Client: The target is methylated-DNA--protein-cysteine methyltransferase: MPKDTFKNSNLSFSEHIYQLLLDVPKGKITTYSALAAAANSRAVRAVGSAMRKNPYPIIVPCHRVIKSNGQIGDYALGGKAIKAKLLQLEGIEVVDGQVQNLAAVLFDFSNR

The starting binder is an antibody Fv: VH: EVTLKESGPALVKPTQTLTLTCTFSGFSLSTKYVLFGWIRQPPGKALEWLANILLEIIEEYNPSLKNRLTISKDTSKNQVVLTMTNMDPVDTATYYCARYEASGIRVWGQGTMVTVSS VL: DIQMTQSPSSLSASVGDRVTITCLASEDIDGLLAWYQQKPGKAPKLLIYAADSLESGVPSRFSGSGSGTDYTLTISSLQPEDFATYYCQQDSDYPLTFGGGTKVEIK

This is the structural model for those sequences.
């Protein structure tokens, strides 16, 4: 249902970002820059804004979006500590806000 | 529309354990994916965050009170419960149940006044 | 802990005035700041989330701005029903913390 809702070309930037993010499964992560690139945009700050304003947290998995350096960053639903624990429940190792084995858990939008 | 209602004792003696229940009703996207919490406000003073719970298993506590607080959620009963041990007169406050649907506390309970005195 | 310094602690203004309330965070909170209105004997009510987003049903005379550590709530034309205490809260890191409040009195 979410993908069918968002598949038409009249999506806002935020809606396009949320649609792409629905493809990132449990146990995988993406970055703000990779998500922007998947939307054919360089607007990384706009991706950050869309994550802060996500109306459907967890269902649209903004907790799976982290910084390119492996730091998890902020989270609108109760802060950084919630984000770290959500990622750990999904099998992603986080130590002191840093995702471990980053290359192993990155989602590849080209194979979607 | 989602509503929250706190219930529990209005009076507690020092050293006793306080148990407050927040009953939630109405429809939302999913009660599993909703962050609930507790906030208190002493009379005439600022708001103080106590605890949050997500997915019935992710719990965060105010570190100044961490050894005294337990938060739990039973989705089958539509309840979030706060337990606070070793109550003291300084804990006299209005206690609010809180629900986040995204950033910020979008839904507050009406609050319940708890007085701690002999 | 992230401390929120809210100023002023109280103010008096006339109906129609522009009112500005500020919150200073002790460290960068990346726009994860909410503003609440509380009337006597009532629970707080969300006005602004994510620093600048207006909650549904809140009058457009309310606006939020700021970034980093400095945040502002503005009431563009104060109304009699805006008599209340206003709080900011950061939701970036635990413990989640509130400002000390600003009591707004109508002259």
């Amino acid at each position: 249902m979410p993908k069918d809702t968002f598949k038409n070309s009249n999506l806002s930037f935020s809606e396009h970002i949320y649609q792409l993010l629905l493809d990132v499964p449990k146990g995988k992560i993406t970055t703000y820059s990779a998500l922007a690139a998947a939307a054919n945009s360089r607007a990384v700050r706009a991706v950050g804004s869309a994550m802060r304003k996500n109306p459907y947290p967890i269902i649209v998995p903004c907790h799976r979006v982290i910084k390119s350096n492996g730091q998890i960053g902020d989270y609108a639903l109760g802060g950084k500590a919630i984000k770290a624990k959500l990622l750990q429940l999904e099998g992603i190792e986080v130590v002191d806000g840093q995702v471990q084995n980053l290359a192993a858990v990155l989602f590849d939008f080209s194979n979607r | 529309e989602v509503t929250l209602k706190e219930s529990g004792p209005a009076l507690v003696k020092p050293t006793q354990t306080l148990t407050l229940t927040c009953t939630f009703s109405g429809f939302s996207l999913s009660t599993k994916y909703v962050l609930f919490g507790w906030i208190r406000q002493p009379p005439g003073k600022a708001l103080e965050w106590l605890a949050n719970i997500l997915l019935e298993i992710i719990e965060e506590y105010n570190p100044s009170l961490k050894n005294r607080l337990t938060i739990s959620k039973d989705t089958s009963k539509n309840q979030v419960v706060l337990t606070m041990t070793n109550m003291d007169p300084v804990d006299t406050a209005t206690y609010y149940c809180a629900r986040y649907e995204a950033s910020g506390i979008r839904v507050w309970g009406q609050g319940t006044m708890v007085t701690v005195s002999s | 802990d992230i401390q929120m310094t809210q100023s002023p602690s109280s103010l008096s203004a006339s109906v129609g005035d522009r009112v500005t309330i500020t919150c200073l965070a002790s460290e960068d909170i990346d726009g994860l700041l909410a503003w609440y209105q509380q009337k006597p004997g009532k629970a707080p009510k969300l006005l602004i989330y994510a620093a600048d987003s207006l909650e549904s049903g809140v009058p457009s005379r309310f606006s939020g701005s700021g970034s980093g550590t400095d945040y502002t709530l503005t009431i563009s034309s104060l109304q009699p029903e805006d008599f209340a205490t206003y709080y900011c809260q950061q939701d970036s890191d635990y413990p989640l913390t509130f400002g000390g409040g600003t009591k707004v009195e109508i002259k």

How does it sit on the target?

Consultant: The structures and binding effects are all predictions, not measurements, and may be mistaken. Numbering runs sequentially along each chain, with HC marking the antibody's heavy chain and LC its light chain.

The HC supplies mostly hydrophobic contacts. HC Tyr33 lies against target Ile58 and Ile59, and HC Leu35 against target Leu77. In CDR-H2, HC Leu54, Ile57 and Ile58 together cover target Ile58, Leu77 and the helix bearing Lys85, Leu86 and Leu89, while HC Glu60 forms a salt bridge with that lysine.

The LC side is more polar. LC Asp30 pairs with target Arg52, LC Asp52 and Ser53 engage target Lys53, and LC Ser92 hydrogen-bonds to target Asp74 and the Lys80 backbone.

Client: What happens with HC Leu35 to Ser plus HC Ile58 to Glu?

Consultant: Predicted affinity decreases sharply. HC Leu35 normally meets target Leu77, and HC Ile58 rests on target Lys85, Leu86 and Leu89. The variant cannot be placed reliably. Polar replacements probably suit this greasy surface poorly, but the blame cannot be divided between them.

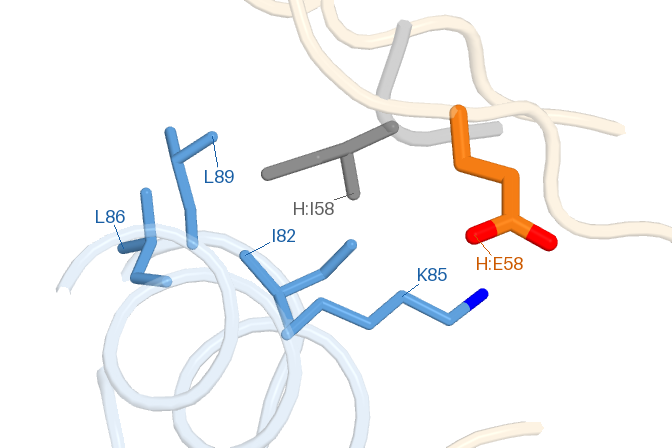
HC Ile58 to Glu near target Ile82, Lys85, Leu86 and Leu89, with the old side chain gray, the new one orange and target residues blue. These views use one predicted model apiece and draw its polar contacts as dashes; some don't hold up in repeat predictions, and the text doesn't count them.

Client: And LC Leu32 to Arg?

Consultant: That is a poorer predicted binder. The leucine touches target Arg52, Asp74 and Ala76. Arginine adds hydrogen bonds to the target backbone at Tyr75 and Ala76 but leaves Arg52, perhaps through charge repulsion. LC Ser92 also loses its backbone bond to target Lys80, and new HC contacts with target Ile58 and Ala76 evidently do not compensate.

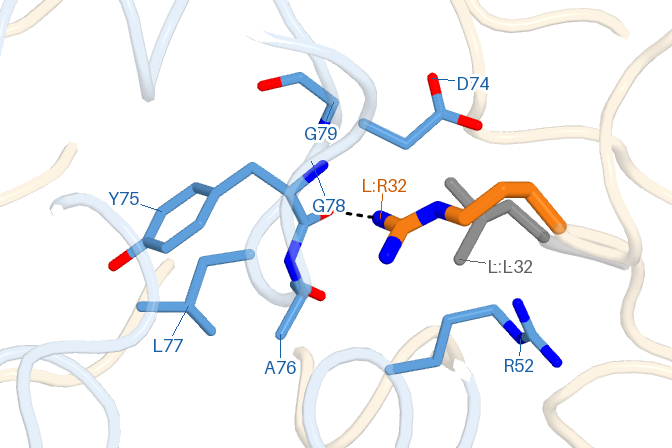
LC Leu32 to Arg beside target Arg52 and the loop from Asp74 to Gly79.

Client: What about HC Ser103 to Val?

Consultant: It is predicted to be neutral. Serine only grazes target Arg52 and Ala76, while valine settles against Ala76 without apparent benefit. The starting design remains the incumbent, our best so far.

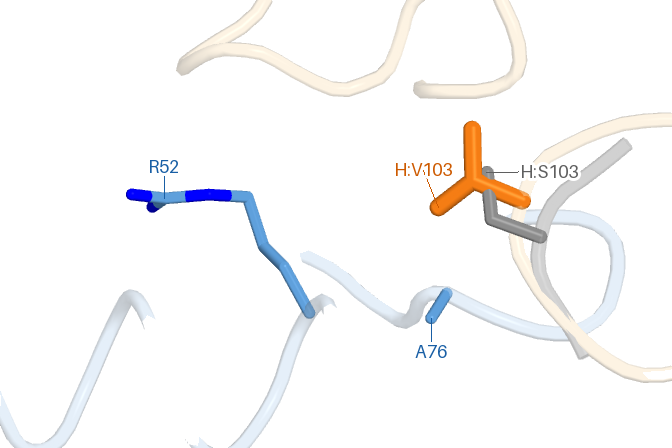
HC Ser103 to Val near target Arg52 and Ala76.

Client: Suppose HC Leu35 to Ser comes with HC Leu54 to Glu.

Consultant: The pair is predicted to be strongly deleterious. Both leucines contact target Leu77, and HC Leu54 also reaches target Ile58 and Leu86. No dependable binding arrangement emerges. Burying a charge there is probably costly, although this trial does not separate the mutations.

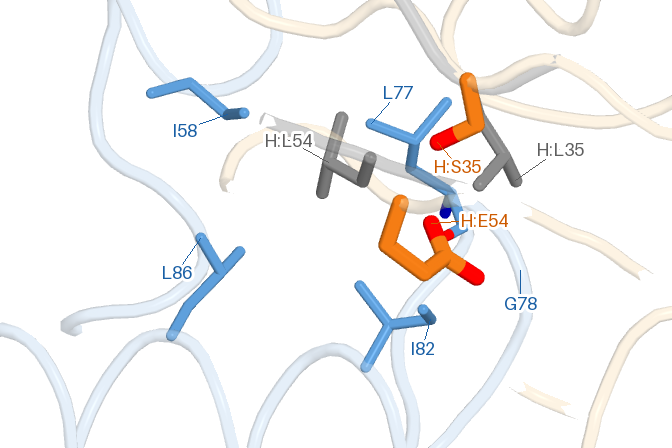
HC Leu54 to Glu and HC Leu35 to Ser, overlaid on the earlier pose, with target Ile58, Leu77, Ile82 and Leu86.

Client: How does HC Leu54 to Gly fare alone?

Consultant: It is far inferior by the score. Glycine removes the side chain spanning target Ile58, Leu77 and Leu86, and the antibody's placement becomes uncertain. No charge is introduced, which suggests that the leucine's hydrophobic bulk itself matters.

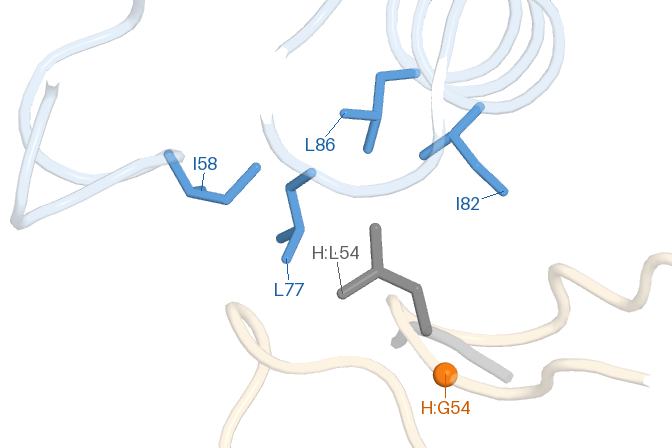
HC Leu54 to Gly among target Ile58, Leu77, Ile82 and Leu86.

Client: What does LC Gly31 to Glu do?

Consultant: Predicted affinity increases, making this the incumbent. Glycine has no consistent partner, whereas glutamate lies along target Arg52 and forms a salt bridge with it. A second acid beside that arginine plausibly explains the gain. LC Asp91 also acquires a backbone hydrogen bond to target Gly79.

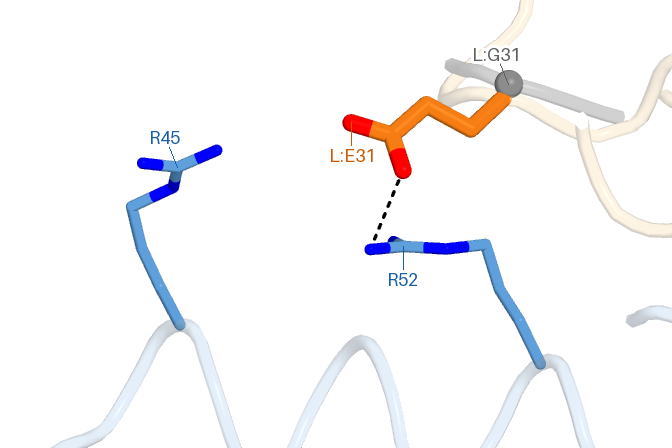
LC Gly31 to Glu with target Arg45 and Arg52.

Client: On that background, what about HC Ile58 to Val with LC Ser53 to Thr?

Consultant: Together they are predicted to be deleterious. The shorter valine keeps target Lys85 but trades Leu86 and Leu89 for Ile82. Threonine preserves the hydrogen bond to target Lys53, while LC Tyr94 loses its hold on target Gly78 and Ala81. Poorer packing is a likely cause, though neither mutation is tested alone.

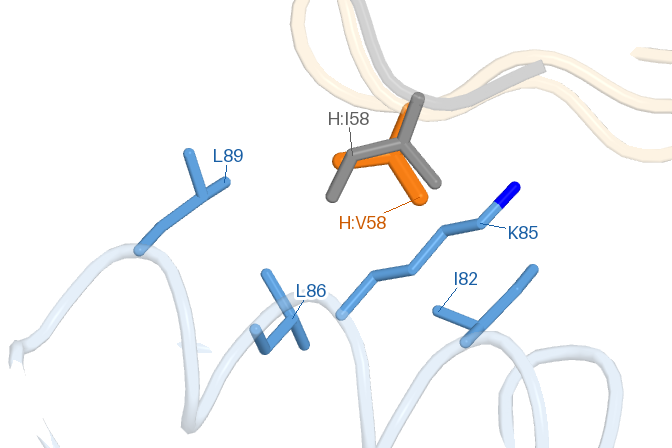
HC Ile58 to Val beside target Ile82, Lys85, Leu86 and Leu89.

Client: And HC Ala102 to Ser with HC Ser103 to Ala?

Consultant: This is a better predicted binder, and both mutations carry forward. HC Ala102 only skims the target, but serine's hydroxyl allows a hydrogen bond to the backbone of target Asn54. In the outgoing incumbent, HC Ser103 bonds backbone to backbone with target Ala76, and alanine retains that. The added bond may explain the gain, but credit belongs to the pair.

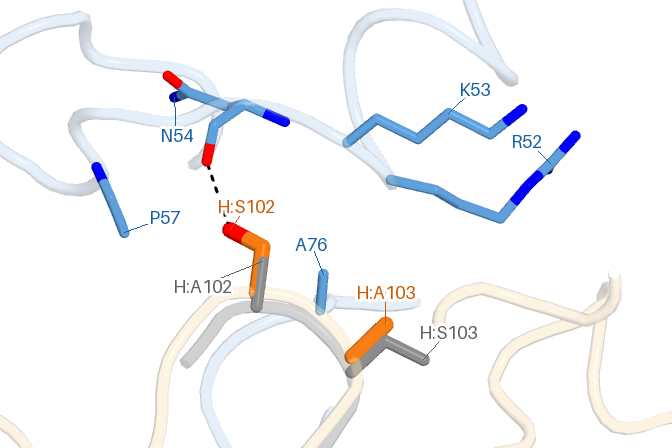
HC Ala102 to Ser and HC Ser103 to Ala near target Arg52, Lys53, Asn54 and Ala76.

Client: What comes of HC Leu35 to Phe?

Consultant: Predicted affinity decreases greatly. The ring keeps target Leu77 and reaches Ile82, but HC Leu54 loses target Leu77 and Leu86, and HC Ala103 loses its bond to target Ala76. The extra bulk seems to displace its neighbors.

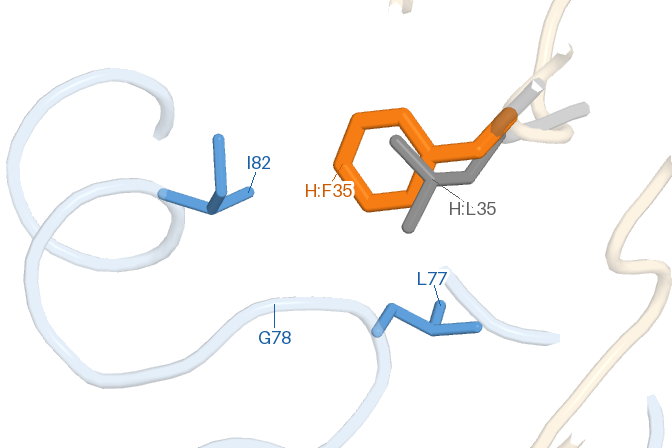
HC Leu35 to Phe with target Leu77, Gly78 and Ile82.

Client: How about HC Glu60 to Leu plus HC Glu101 to Arg?

Consultant: Predicted affinity is about unchanged, so the incumbent stays. Leucine exchanges the salt bridge to target Lys85 for packing against Ala81, Ile82 and Lys85, and the HC Glu59 backbone loses its bond to that lysine. HC residue 101 hardly engages the target either way. Gains and losses may cancel.

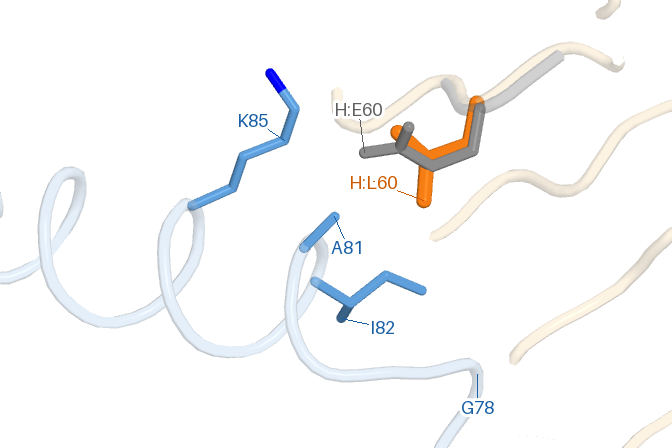
HC Glu60 to Leu near target Gly78, Ala81, Ile82 and Lys85.

Client: And LC Asp91 to Gln?

Consultant: The mutation is predicted to be neutral, leaving the incumbent in place. Both residues bond to target Gly79 through backbone atoms, which may be why the swap matters little.

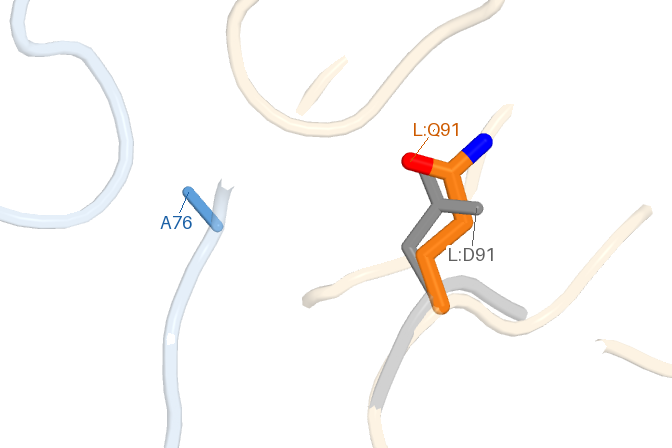
LC Asp91 to Gln beside target Ala76.

Client: What is the effect of LC Asp30 to Arg?

Consultant: It gives a much poorer predicted binder. Aspartate pairs with target Arg52 despite sitting near the like-charged Asp74. Arginine pairs with target Asp74 instead, but the Arg52 bridge disappears, as do the hydrogen bonds from LC Asp91 and Ser92 to target Gly79, Asp74 and Lys80. Relieving one repulsion apparently costs a wider network.

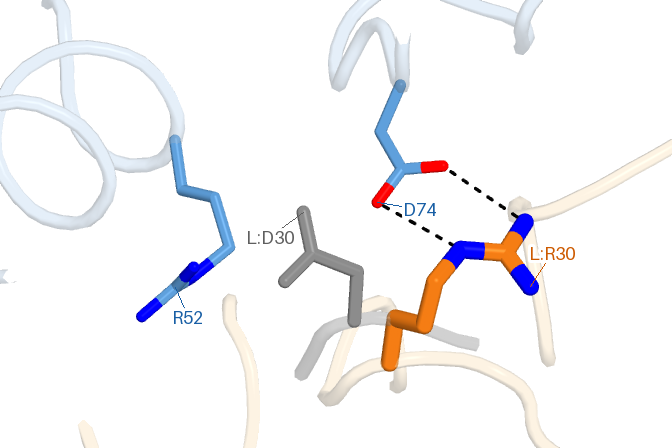
LC Asp30 to Arg with target Arg52 and Asp74.

Client: What if LC Leu32 to Ile accompanies LC Asp91 to Gln?

Consultant: The combination is predicted to be beneficial and becomes the incumbent. Isoleucine touches target Arg52, Asp74 and Ala76 as leucine does, glutamine keeps the bond to target Gly79, and LC Leu96 now meets target Gly78. Since the glutamine alone is neutral, isoleucine seems responsible, by itself or in combination. These largely unchanged contacts do not show why.

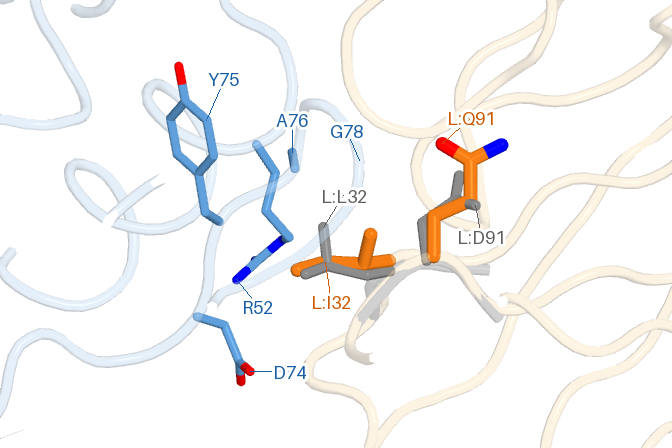
LC Leu32 to Ile and LC Asp91 to Gln near target Arg52, Asp74, Tyr75, Ala76 and Gly78.

Client: How does LC Ser53 to Trp compare?

Consultant: It is far inferior by the score. Serine's hydrogen bond to target Lys53 gives way to a ring lying against the lysine. The position probably prefers a small polar group.

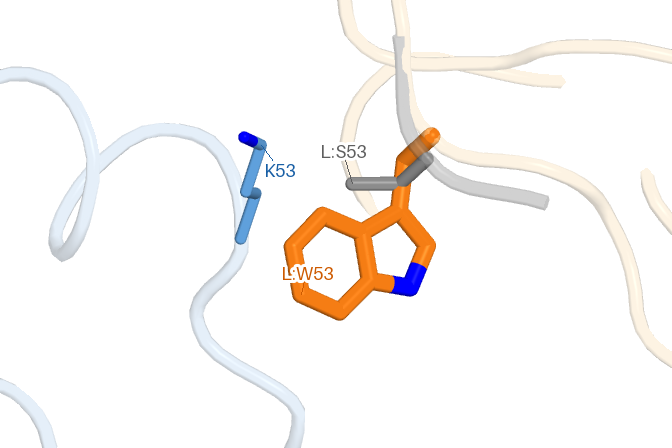
LC Ser53 to Trp beside target Lys53.

Client: And LC Gln91 to Glu with LC Leu96 to Phe?

Consultant: Predicted affinity decreases. Glutamate loses the backbone bond to target Gly79 and only brushes that loop. Phenylalanine still meets target Gly78, and HC Ile58 gains target Ile82, but HC Leu54 loses target Leu77. Either charge or bulk could be shifting the fit.

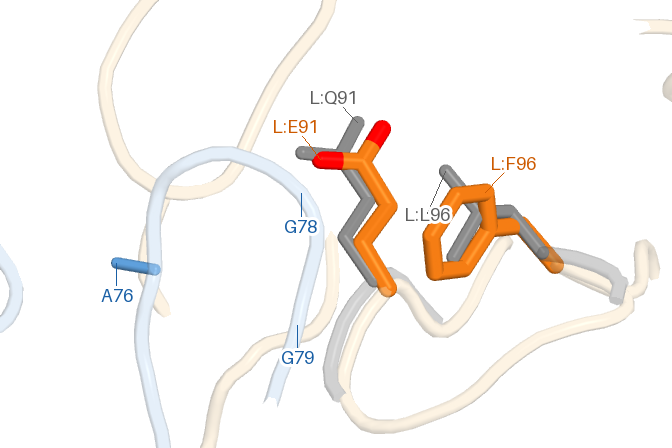
LC Gln91 to Glu and LC Leu96 to Phe near target Ala76, Gly78 and Gly79.

Client: Which design comes out best overall?

Consultant: The one carrying HC Ala102 to Ser, HC Ser103 to Ala, LC Gly31 to Glu, LC Leu32 to Ile and LC Asp91 to Gln. It is a far better predicted binder than the start, with a confidently modelled interface.

Its sequence is: VH: EVTLKESGPALVKPTQTLTLTCTFSGFSLSTKYVLFGWIRQPPGKALEWLANILLEIIEEYNPSLKNRLTISKDTSKNQVVLTMTNMDPVDTATYYCARYESAGIRVWGQGTMVTVSS VL: DIQMTQSPSSLSASVGDRVTITCLASEDIDEILAWYQQKPGKAPKLLIYAADSLESGVPSRFSGSGSGTDYTLTISSLQPEDFATYYCQQQSDYPLTFGGGTKVEIK

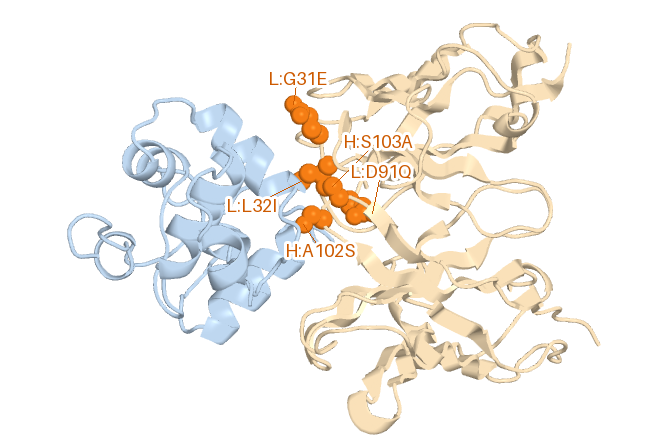
The final complex, with the target pale blue, the binder pale orange and side chains that differ from the start as orange spheres.

Client: So what does this target want from a binder?

Consultant: The predictions favor closely fitting aliphatic side chains, HC Leu35, Leu54 and Ile58, over the patch around target Leu77 and Leu86. Around target Arg52, they favor acids at LC 30 and 31, with isoleucine at LC 32, alongside LC Gln91. Small hydrogen-bonding groups suit the neighboring sites: LC Ser53 for target Lys53, and HC Ser102, paired with HC Ala103, for the target Asn54 backbone. They also favor preserving the backbone bonds from LC 91 and 92 to target Gly79 and Lys80.

They argue against arginine at LC 30 or 32, large rings at HC 35 or LC 53, and making the hydrophobic HC cluster smaller or more polar.